# Editing a nanobody against a PemK/MazF toxin

The target is a type II toxin-antitoxin system PemK/MazF family toxin from Pseudomonadota: MISRFKPLPMIGDIVWCRFPYEVGTPGPKPRPALVLNTLNNDHAVLVVYGTTQKTDRVYPGEFVIGPDIDGWEMSGLVQETKFNLGATVSIPFDSDWFDVAPLIFKNSPLPKLGVIPPLAIPLLQRAYRSINRK

The starting nanobody is: EVQLVESGGGLVQPGGSLRLSCAASGFSSSNPPSSWVRQAPGKGLEWIGRIGFFSFTDYNPSLQSLVTISRDNSKNTLYLQMNSLRAEDTATYYCARKEYYPGPKYYWGQGTTVTVSS

A model of the two together, with the target as the first chain:
Amino acid sequence: MISRFKPLPMIGDIVWCRFPYEVGTPGPKPRPALVLNTLNNDHAVLVVYGTTQKTDRVYPGEFVIGPDIDGWEMSGLVQETKFNLGATVSIPFDSDWFDVAPLIFKNSPLPKLGVIPPLAIPLLQRAYRSINRK
Amino acid sequence: EVQLVESGGGLVQPGGSLRLSCAASGFSSSNPPSSWVRQAPGKGLEWIGRIGFFSFTDYNPSLQSLVTISRDNSKNTLYLQMNSLRAEDTATYYCARKEYYPGPKYYWGQGTTVTVSS
């Protein structure tokens, strides 16, 4: 049975997302994803997924959050993670597409891992500018 | 139905200032990437700037000292502040908004005309 998670996350939240391999199909395992926007009328979110692969190679649109950033612990990430702003997807905020986060320290069962550290935001800004001129 | 409506255009003297507004209605996203673009009579489109995720702004280098883009999410309204206006700033000004649901698509307003008379 599909159930909606409530409330919607905030922009900048890191969520536990079954990021699709193919359009329209939830991925087999949840991974960290960064919320870029909320779609209130559709109870959905715009996200980019995080990968631990090839974090030493950063192409246009990509940025890395690593343990050396002050505030890293706010993210809920367990290792260095690379995000790609060129690979955004909008998906419903429900149990088909998200799992309850494995490290829930709150009293509510939500798919939230944490929040982007403030010191990572300039890295996001640089990545965004490198691919979104117009 | 979705709608972008620019307003605030009109006649202004050289050296003057003007604030354009772009009111959005019917859209689902709370904080979308948005842009201002202008077209002078007989000319092509000229990108002015954008406001992106986390409200980061990015401007055409040739205009960046003269313009400021801001947003009021409570009013779902995008703004363009223009200062030190010159005759060459006479143009139709358009706002554009990028949506990602169900897929990526740009929406454009109908434009508002600014005339800078010498």
């Amino acid at each position: 049975m599909i159930s909606r998670f409530k409330p919607l996350p905030m922009i900048g939240d890191i969520v536990w997302c079954r990021f699709p391999y193919e359009v329209g199909t939830p991925g087999p395992k949840p991974r960290p994803a960064l919320v870029l926007n909320t779609l209130n009328n559709d109870h959905a979110v715009l996200v980019v997924y995080g990968t631990t692969q090839k974090t030493d190679r950063v192409y246009p649109g990509e940025f890395v959050i690593g343990p050396d950033i002050d505030g890293w612990e706010m993210s809920g990430l367990v290792q260095e993670t690379k995000f790609n702003l060129g690979a955004t997807v909008s998906i419903p905020f429900d149990s088909d597409w998200f799992d309850v986060a494995p490290l829930i320290f709150k009293n509510s069962p939500l798919p939230k891992l944490g929040v982007i550290p403030p010191l990572a935001i300039p890295l996001l800004q640089r990545a965004y500018r490198s691919i979104n001129r117009k | 139905e979705v709608q972008l409506v620019e307003s605030g255009g009109g006649l202004v003297q050289p050296g003057g200032s003007l604030r354009l507004s772009c009111a959005a209605s019917g859209f689902s996203s709370s904080n979308p990437p948005s842009s201002w673009v202008r077209q002078a009579p007989g000319k092509g489109l000229e990108w002015i700037g954008r406001i992106g995720f986390f409200s980061f702004t990015d401007y055409n280098p040739s205009l960046q000292s003269l313009v400021t883009i801001s947003r009021d999410n409570s009013k779902n309204t995008l703004y363009l502040q223009m200062n030190s206006l010159r005759a060459e700033d006479t143009a139709t000004y358009y706002c554009a908004r990028k949506e990602y649901y169900p897929g990526p698509k740009y929406y454009w307003g109908q434009g508002t005309t600014v005339t800078v008379s010498s």

The site combines a strand and loop, target Leu36 to Asp42, with a helical face running from Ile121 to Arg133. The binder's CDR1 loop lies along the former, CDR2 meets the helical face, and CDR3 reaches target Leu46 and Ser90. Numbering is sequential along each chain.

All structures and binding effects here are computed, and only experiments could confirm them. Each mutant is compared with the template, the best design so far.

## Serine 28 to tyrosine, phenylalanine 56 to leucine

Problem: Binder Ser28 hydrogen-bonds along target Leu39 to Asp42, while Phe56 rests against target Ile121, Leu124 and Gln125. How do the replacements fare?

Solution: The pair is predicted to be damaging, with no reliable pose. Tyrosine may crowd the loop, though either edit could be responsible.

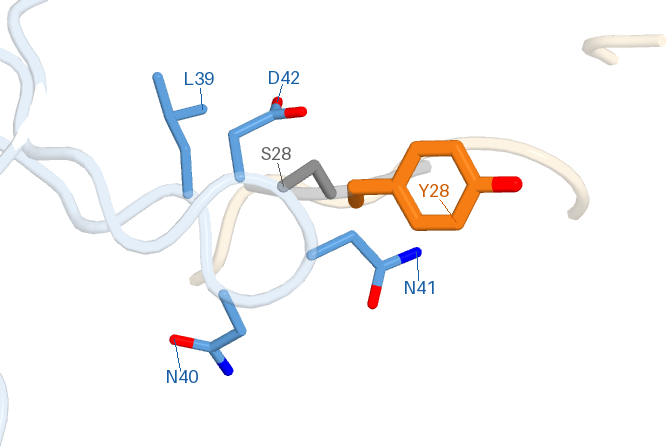
Serine 28 to tyrosine, with the old side chain gray, the new one orange and target Leu39 to Asp42 blue. Here and below, any dashes link polar atoms that lie close in one sampled model; the discussion ignores those that don't recur across predictions.

## Glycine 52 to leucine, phenylalanine 53 to proline

Problem: Binder Gly52 grazes target Tyr128, and Phe53 contacts target Leu36, Leu46 and Tyr128. What happens when the bulk shifts by one position?

Solution: The shift is predicted to be advantageous, and this mutant becomes the template. Leu52 packs against target Tyr128, Pro53 makes only light contact, and binder Phe54 gains target Ile121. Leucine may take over covering the tyrosine ring while proline stiffens the loop.

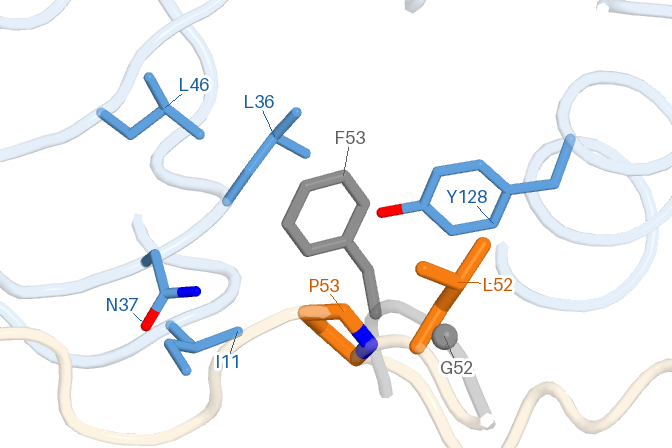
Glycine 52 to leucine and phenylalanine 53 to proline, near target Leu36 and Tyr128.

## Serine 29 to arginine, phenylalanine 56 to serine, tyrosine 106 to tryptophan

Problem: Binder Ser29 skims target Asn37 to Leu39, Phe56 now covers target Gln125, Tyr128 and Arg129, and Tyr106 hydrogen-bonds to target Lys134's backbone. What follows from changing all three?

Solution: The mutant is predicted to be severely damaging and cannot be placed confidently. Losing a ring against the helix is one plausible cause.

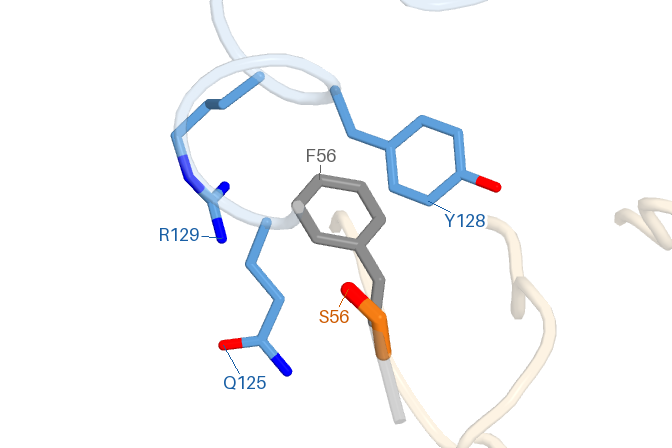
Phenylalanine 56 to serine, overlaid on the template's pose beside target Gln125, Tyr128 and Arg129.

## Leucine 52 to isoleucine, phenylalanine 54 to tyrosine, tyrosine 59 to tryptophan

Problem: Binder Leu52 touches target Tyr128, Phe54 nestles among target Ile11, Gly12, Ile121 and Leu124, and Tyr59 has no steady partner. Do these conservative edits matter?

Solution: Together they are predicted to be very damaging, leaving the pose uncertain. The greasy patch around binder position 54 may not accept a hydroxyl.

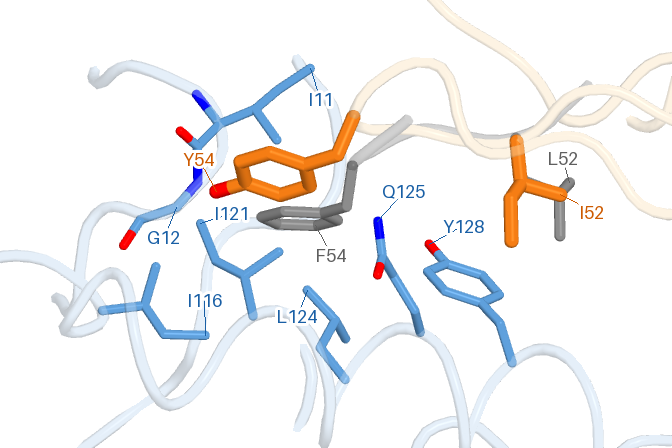
Leucine 52 to isoleucine and phenylalanine 54 to tyrosine, near target Ile11, Leu124 and Tyr128.

## Tyrosine 100 to glutamate

Problem: Binder Tyr100 leans on target Leu46, and its backbone hydrogen-bonds to target Ser90. What does an acid do here?

Solution: Glutamate is predicted to be advantageous and joins the template. It keeps both contacts and adds target Leu39, while binder Tyr101 gains target Ile91 and Pro92. A slimmer side chain may let CDR3 settle closer, outweighing hydrogen bonds lost at binder Ser30 and Arg50.

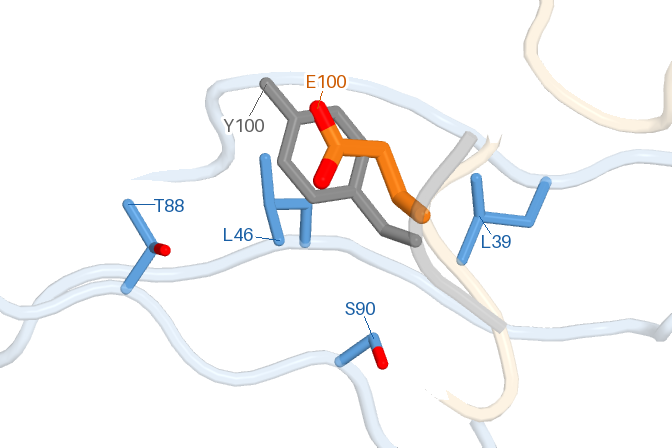
Tyrosine 100 to glutamate, with target Leu39, Leu46 and Ser90.

## Serine 28 to arginine, tyrosine 101 to leucine

Problem: Binder Ser28 bonds to the target loop around Asp42, and Tyr101 spans target Leu39, Asp42, Ala44 and Ser90 to Pro92. How do arginine and leucine compare?

Solution: They are predicted to be strongly damaging. Arg28 forms a salt bridge with target Asp42 but loses serine's backbone bonds, and Leu101 reaches only target Leu39 and Asp42. The charge pair apparently cannot repay these losses.

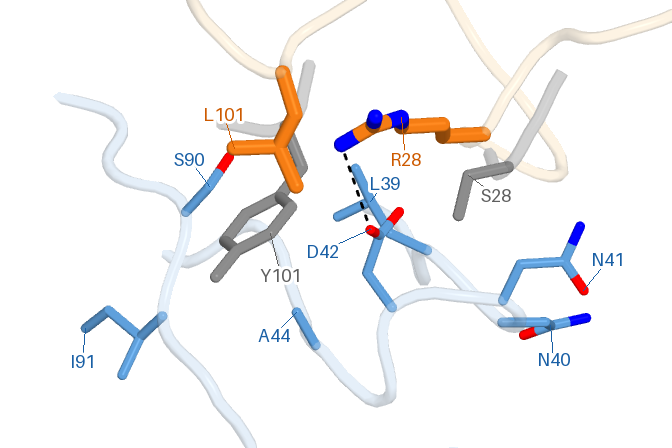
Serine 28 to arginine and tyrosine 101 to leucine, near target Leu39, Asp42 and Ser90.

## Proline 53 to isoleucine, phenylalanine 56 to glutamate, glutamate 100 to phenylalanine

Problem: Binder Pro53 lightly touches the target around Leu36, Phe56 lies on the helix, and Glu100 meets target Leu39, Leu46 and Ser90. What comes of redistributing charge and bulk?

Solution: The combination is predicted to be highly damaging. No dependable pose emerges, so contacts cannot explain why.

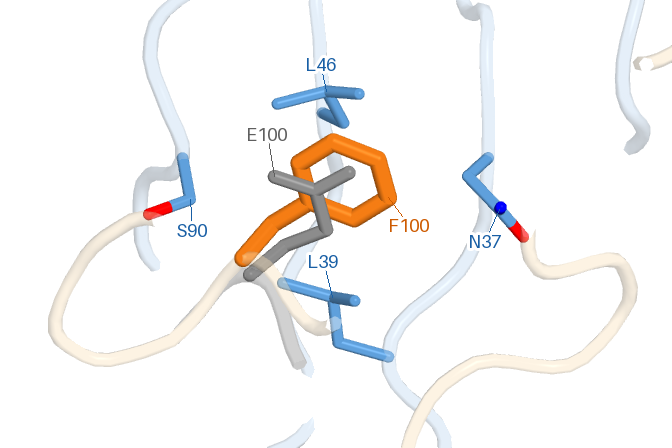
Glutamate 100 to phenylalanine, beside target Leu39, Leu46 and Ser90.

## Serine 30 to glycine

Problem: Binder Ser30 hydrogen-bonds to target Asn37 and Thr38, and also pairs backbones with Thr38. Does its side chain matter?

Solution: Removing it is predicted to be damaging. Only the backbone pairing survives, and binder Tyr101 loses target Ile91 and Pro92. The hydroxyl probably helps anchor CDR1, and glycine may also loosen the loop.

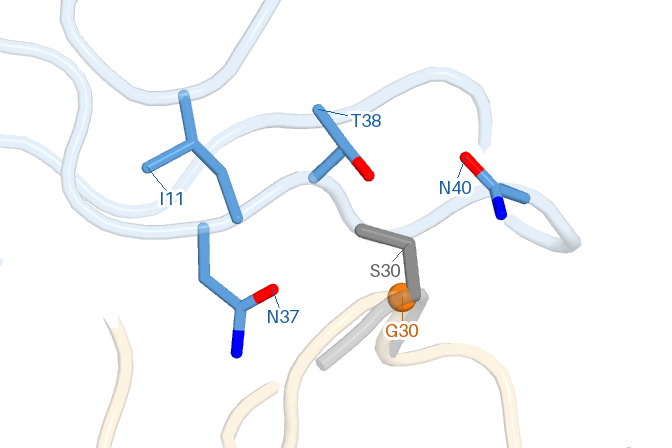
Serine 30 to glycine, beside target Asn37 and Thr38.

## Phenylalanine 27 to valine, phenylalanine 56 to tyrosine, lysine 105 to arginine

Problem: Binder Phe27 brushes target Asn41, Phe56 covers target Gln125, Tyr128 and Arg129, and Lys105 makes no lasting contact. How does this trio fare?

Solution: It is predicted to be advantageous, and all three edits enter the template. Val27's backbone hydrogen-bonds to target Asn41, Tyr56 keeps the helix contacts, and Arg105 remains unpartnered. Binder Ser29 now bonds to target Asn37, and Pro53 settles onto target Leu36. The loops may simply sit better, though this mutant cannot apportion credit.

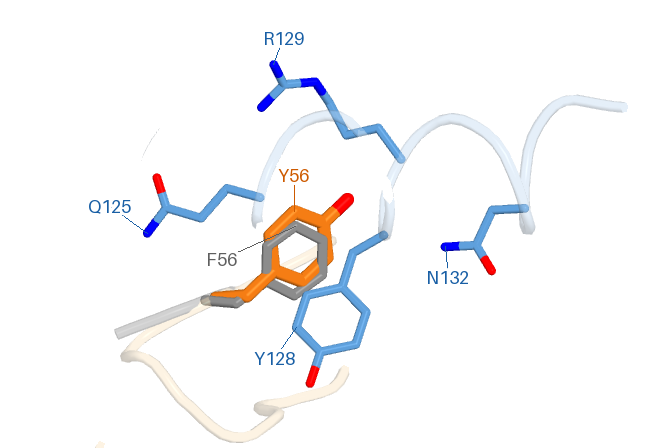
Phenylalanine 56 to tyrosine, with target Gln125, Tyr128 and Arg129.

## Serine 28 to threonine, asparagine 31 to aspartate, tyrosine 56 to leucine

Problem: Binder Ser28 bonds along target Leu39 to Asp42, Asn31 contacts target Ile11 and Asn37, and Tyr56 covers the helix. What do these substitutions bring?

Solution: They are predicted to be severely damaging, with no trustworthy pose. Threonine's extra methyl might crowd the loop, but the other edits could matter as much.

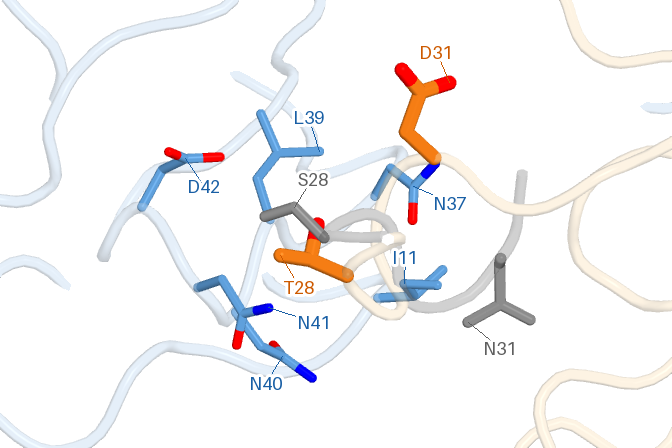
Serine 28 to threonine and asparagine 31 to aspartate, overlaid on the template's pose near target Ile11, Asn37 and Asp42.

## Leucine 52 to methionine, proline 53 to valine, aspartate 58 to tryptophan

Problem: Binder Leu52 and Pro53 rest on target Tyr128 and Leu36 respectively, while Asp58 forms a salt bridge with target Arg133. How does a greasier CDR2 do?

Solution: This mutant is predicted to be very damaging, and its placement is unclear. Tryptophan cannot form the salt bridge, which may contribute.

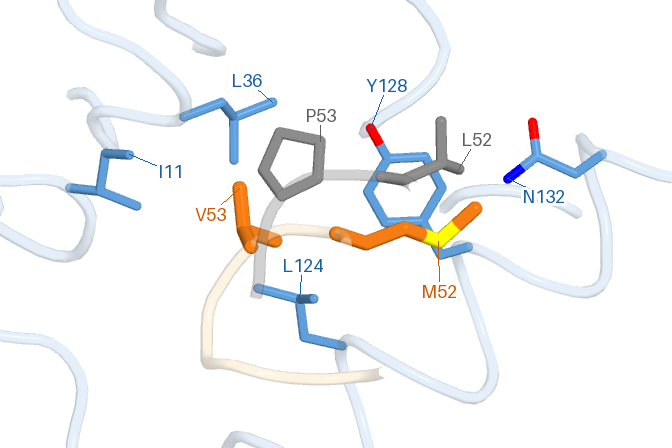
Leucine 52 to methionine and proline 53 to valine, near target Leu36 and Tyr128.

## Valine 27 to phenylalanine, asparagine 31 to aspartate, tyrosine 56 to leucine

Problem: Binder Val27 bonds to target Asn41, Asn31 meets target Ile11 and Asn37, and Tyr56 lies along the helix. What happens when they change together?

Solution: The effect is predicted to be strongly damaging. The backbone bonds at 27 and 31 persist, and Leu56 keeps its helix partners. However, Asp31 loses target Ile11, and binder Ser29 and Pro53 lose target Asn37 and Leu36 respectively. A charge beside nonpolar Ile11 may be part of the cost.

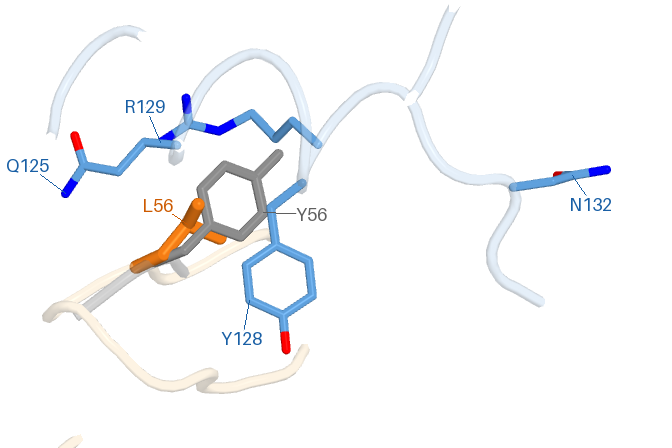
Tyrosine 56 to leucine, beside target Gln125, Tyr128 and Arg129.

## Asparagine 31 to aspartate, proline 53 to phenylalanine, tyrosine 56 to phenylalanine

Problem: Binder Asn31 touches target Ile11 and Asn37, Pro53 meets target Leu36, and Tyr56 covers the helix. How do two original rings fare alongside aspartate?

Solution: The set is predicted to be damaging. Asp31 keeps its contacts here, Phe53 reaches target Leu124 and Tyr128, and Phe56 retains only target Gln125. Binder Arg50 and Asp58 gain polar contacts, but Ser29 and Phe54 lose hydrogen bonds. The ring at 53 may displace its neighbors.

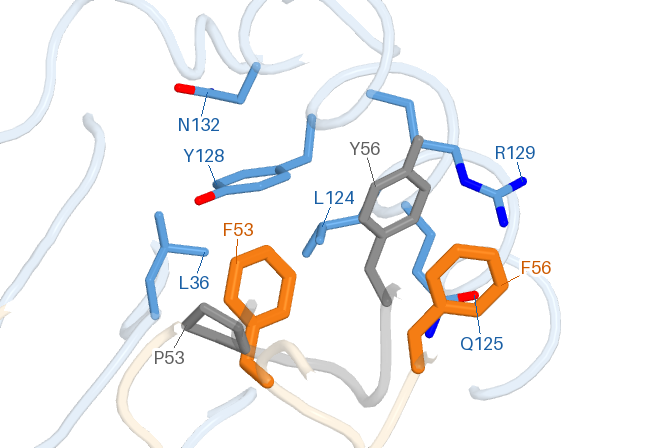
Proline 53 and tyrosine 56 to phenylalanine, near target Leu124, Gln125 and Tyr128.

## Valine 27 to phenylalanine

Problem: Binder Val27 bonds to target Asn41 through its backbone. Does the side chain alone make a difference?

Solution: Phenylalanine is predicted to be damaging. It only grazes target Asn41, and binder Ser29 loses its bond to target Asn37. That bond also vanishes in the earlier mutant restoring Phe27, suggesting that valine helps shape CDR1.

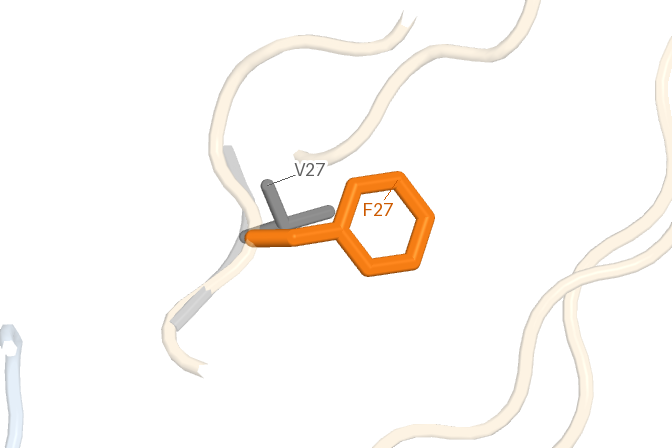
Valine 27 to phenylalanine, with no target residue near enough to draw.

## Serine 28 to alanine, serine 29 to alanine, tyrosine 101 to glutamate

Problem: Binder Ser28 and Ser29 hydrogen-bond to the target between Asn37 and Asp42, while Tyr101 covers a patch including target Leu39 and Pro92. What follows from replacing them?

Solution: The edits are predicted to be highly damaging, and no convincing pose remains. Lost hydrogen bonds and lost aromatic packing are both plausible causes.

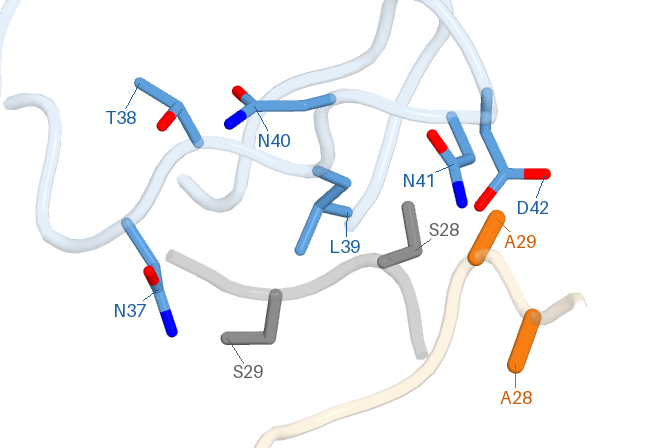
Serines 28 and 29 to alanine, overlaid on the template's pose along target Asn37 to Asp42.

## The resulting design

The best design carries Val27, Leu52, Pro53, Tyr56, Glu100 and Arg105. Together these edits are predicted to be strongly advantageous over the start, with a confidently modelled interface.

Its sequence is: EVQLVESGGGLVQPGGSLRLSCAASGVSSSNPPSSWVRQAPGKGLEWIGRILPFSYTDYNPSLQSLVTISRDNSKNTLYLQMNSLRAEDTATYYCARKEEYPGPRYYWGQGTTVTVSS

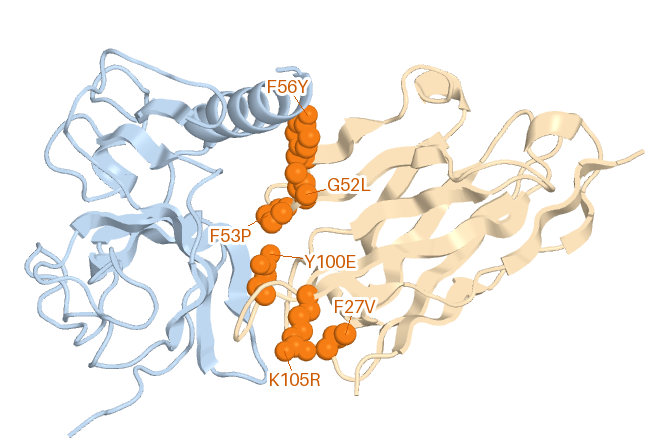
The whole complex, with the target pale blue, the binder pale orange and the changed side chains as orange spheres.

## What this target wants

The predictions favor small polar side chains in CDR1, where binder Ser28, Ser29 and Ser30 hydrogen-bond along target Asn37 to Asp42, flanked by valine at 27 and neutral Asn31. In CDR2 they favor hydrophobic packing: binder Leu52 on target Tyr128, a compact Pro53, Phe54 in the greasy patch and a ring at 56 against the helix, with Asp58 pairing with target Arg133. In CDR3 they favor glutamate over tyrosine at 100, beside a broadly packed Tyr101.

Single edits support only Val27, Ser30 and Glu100, so the rest is inferred from contacts and combined edits. With that caution, the predictions argue against bulk at binder positions 27 and 28, stripping CDR1's hydroxyls, charge at 31, added polarity at 54, and removing the rings at 56 and 101.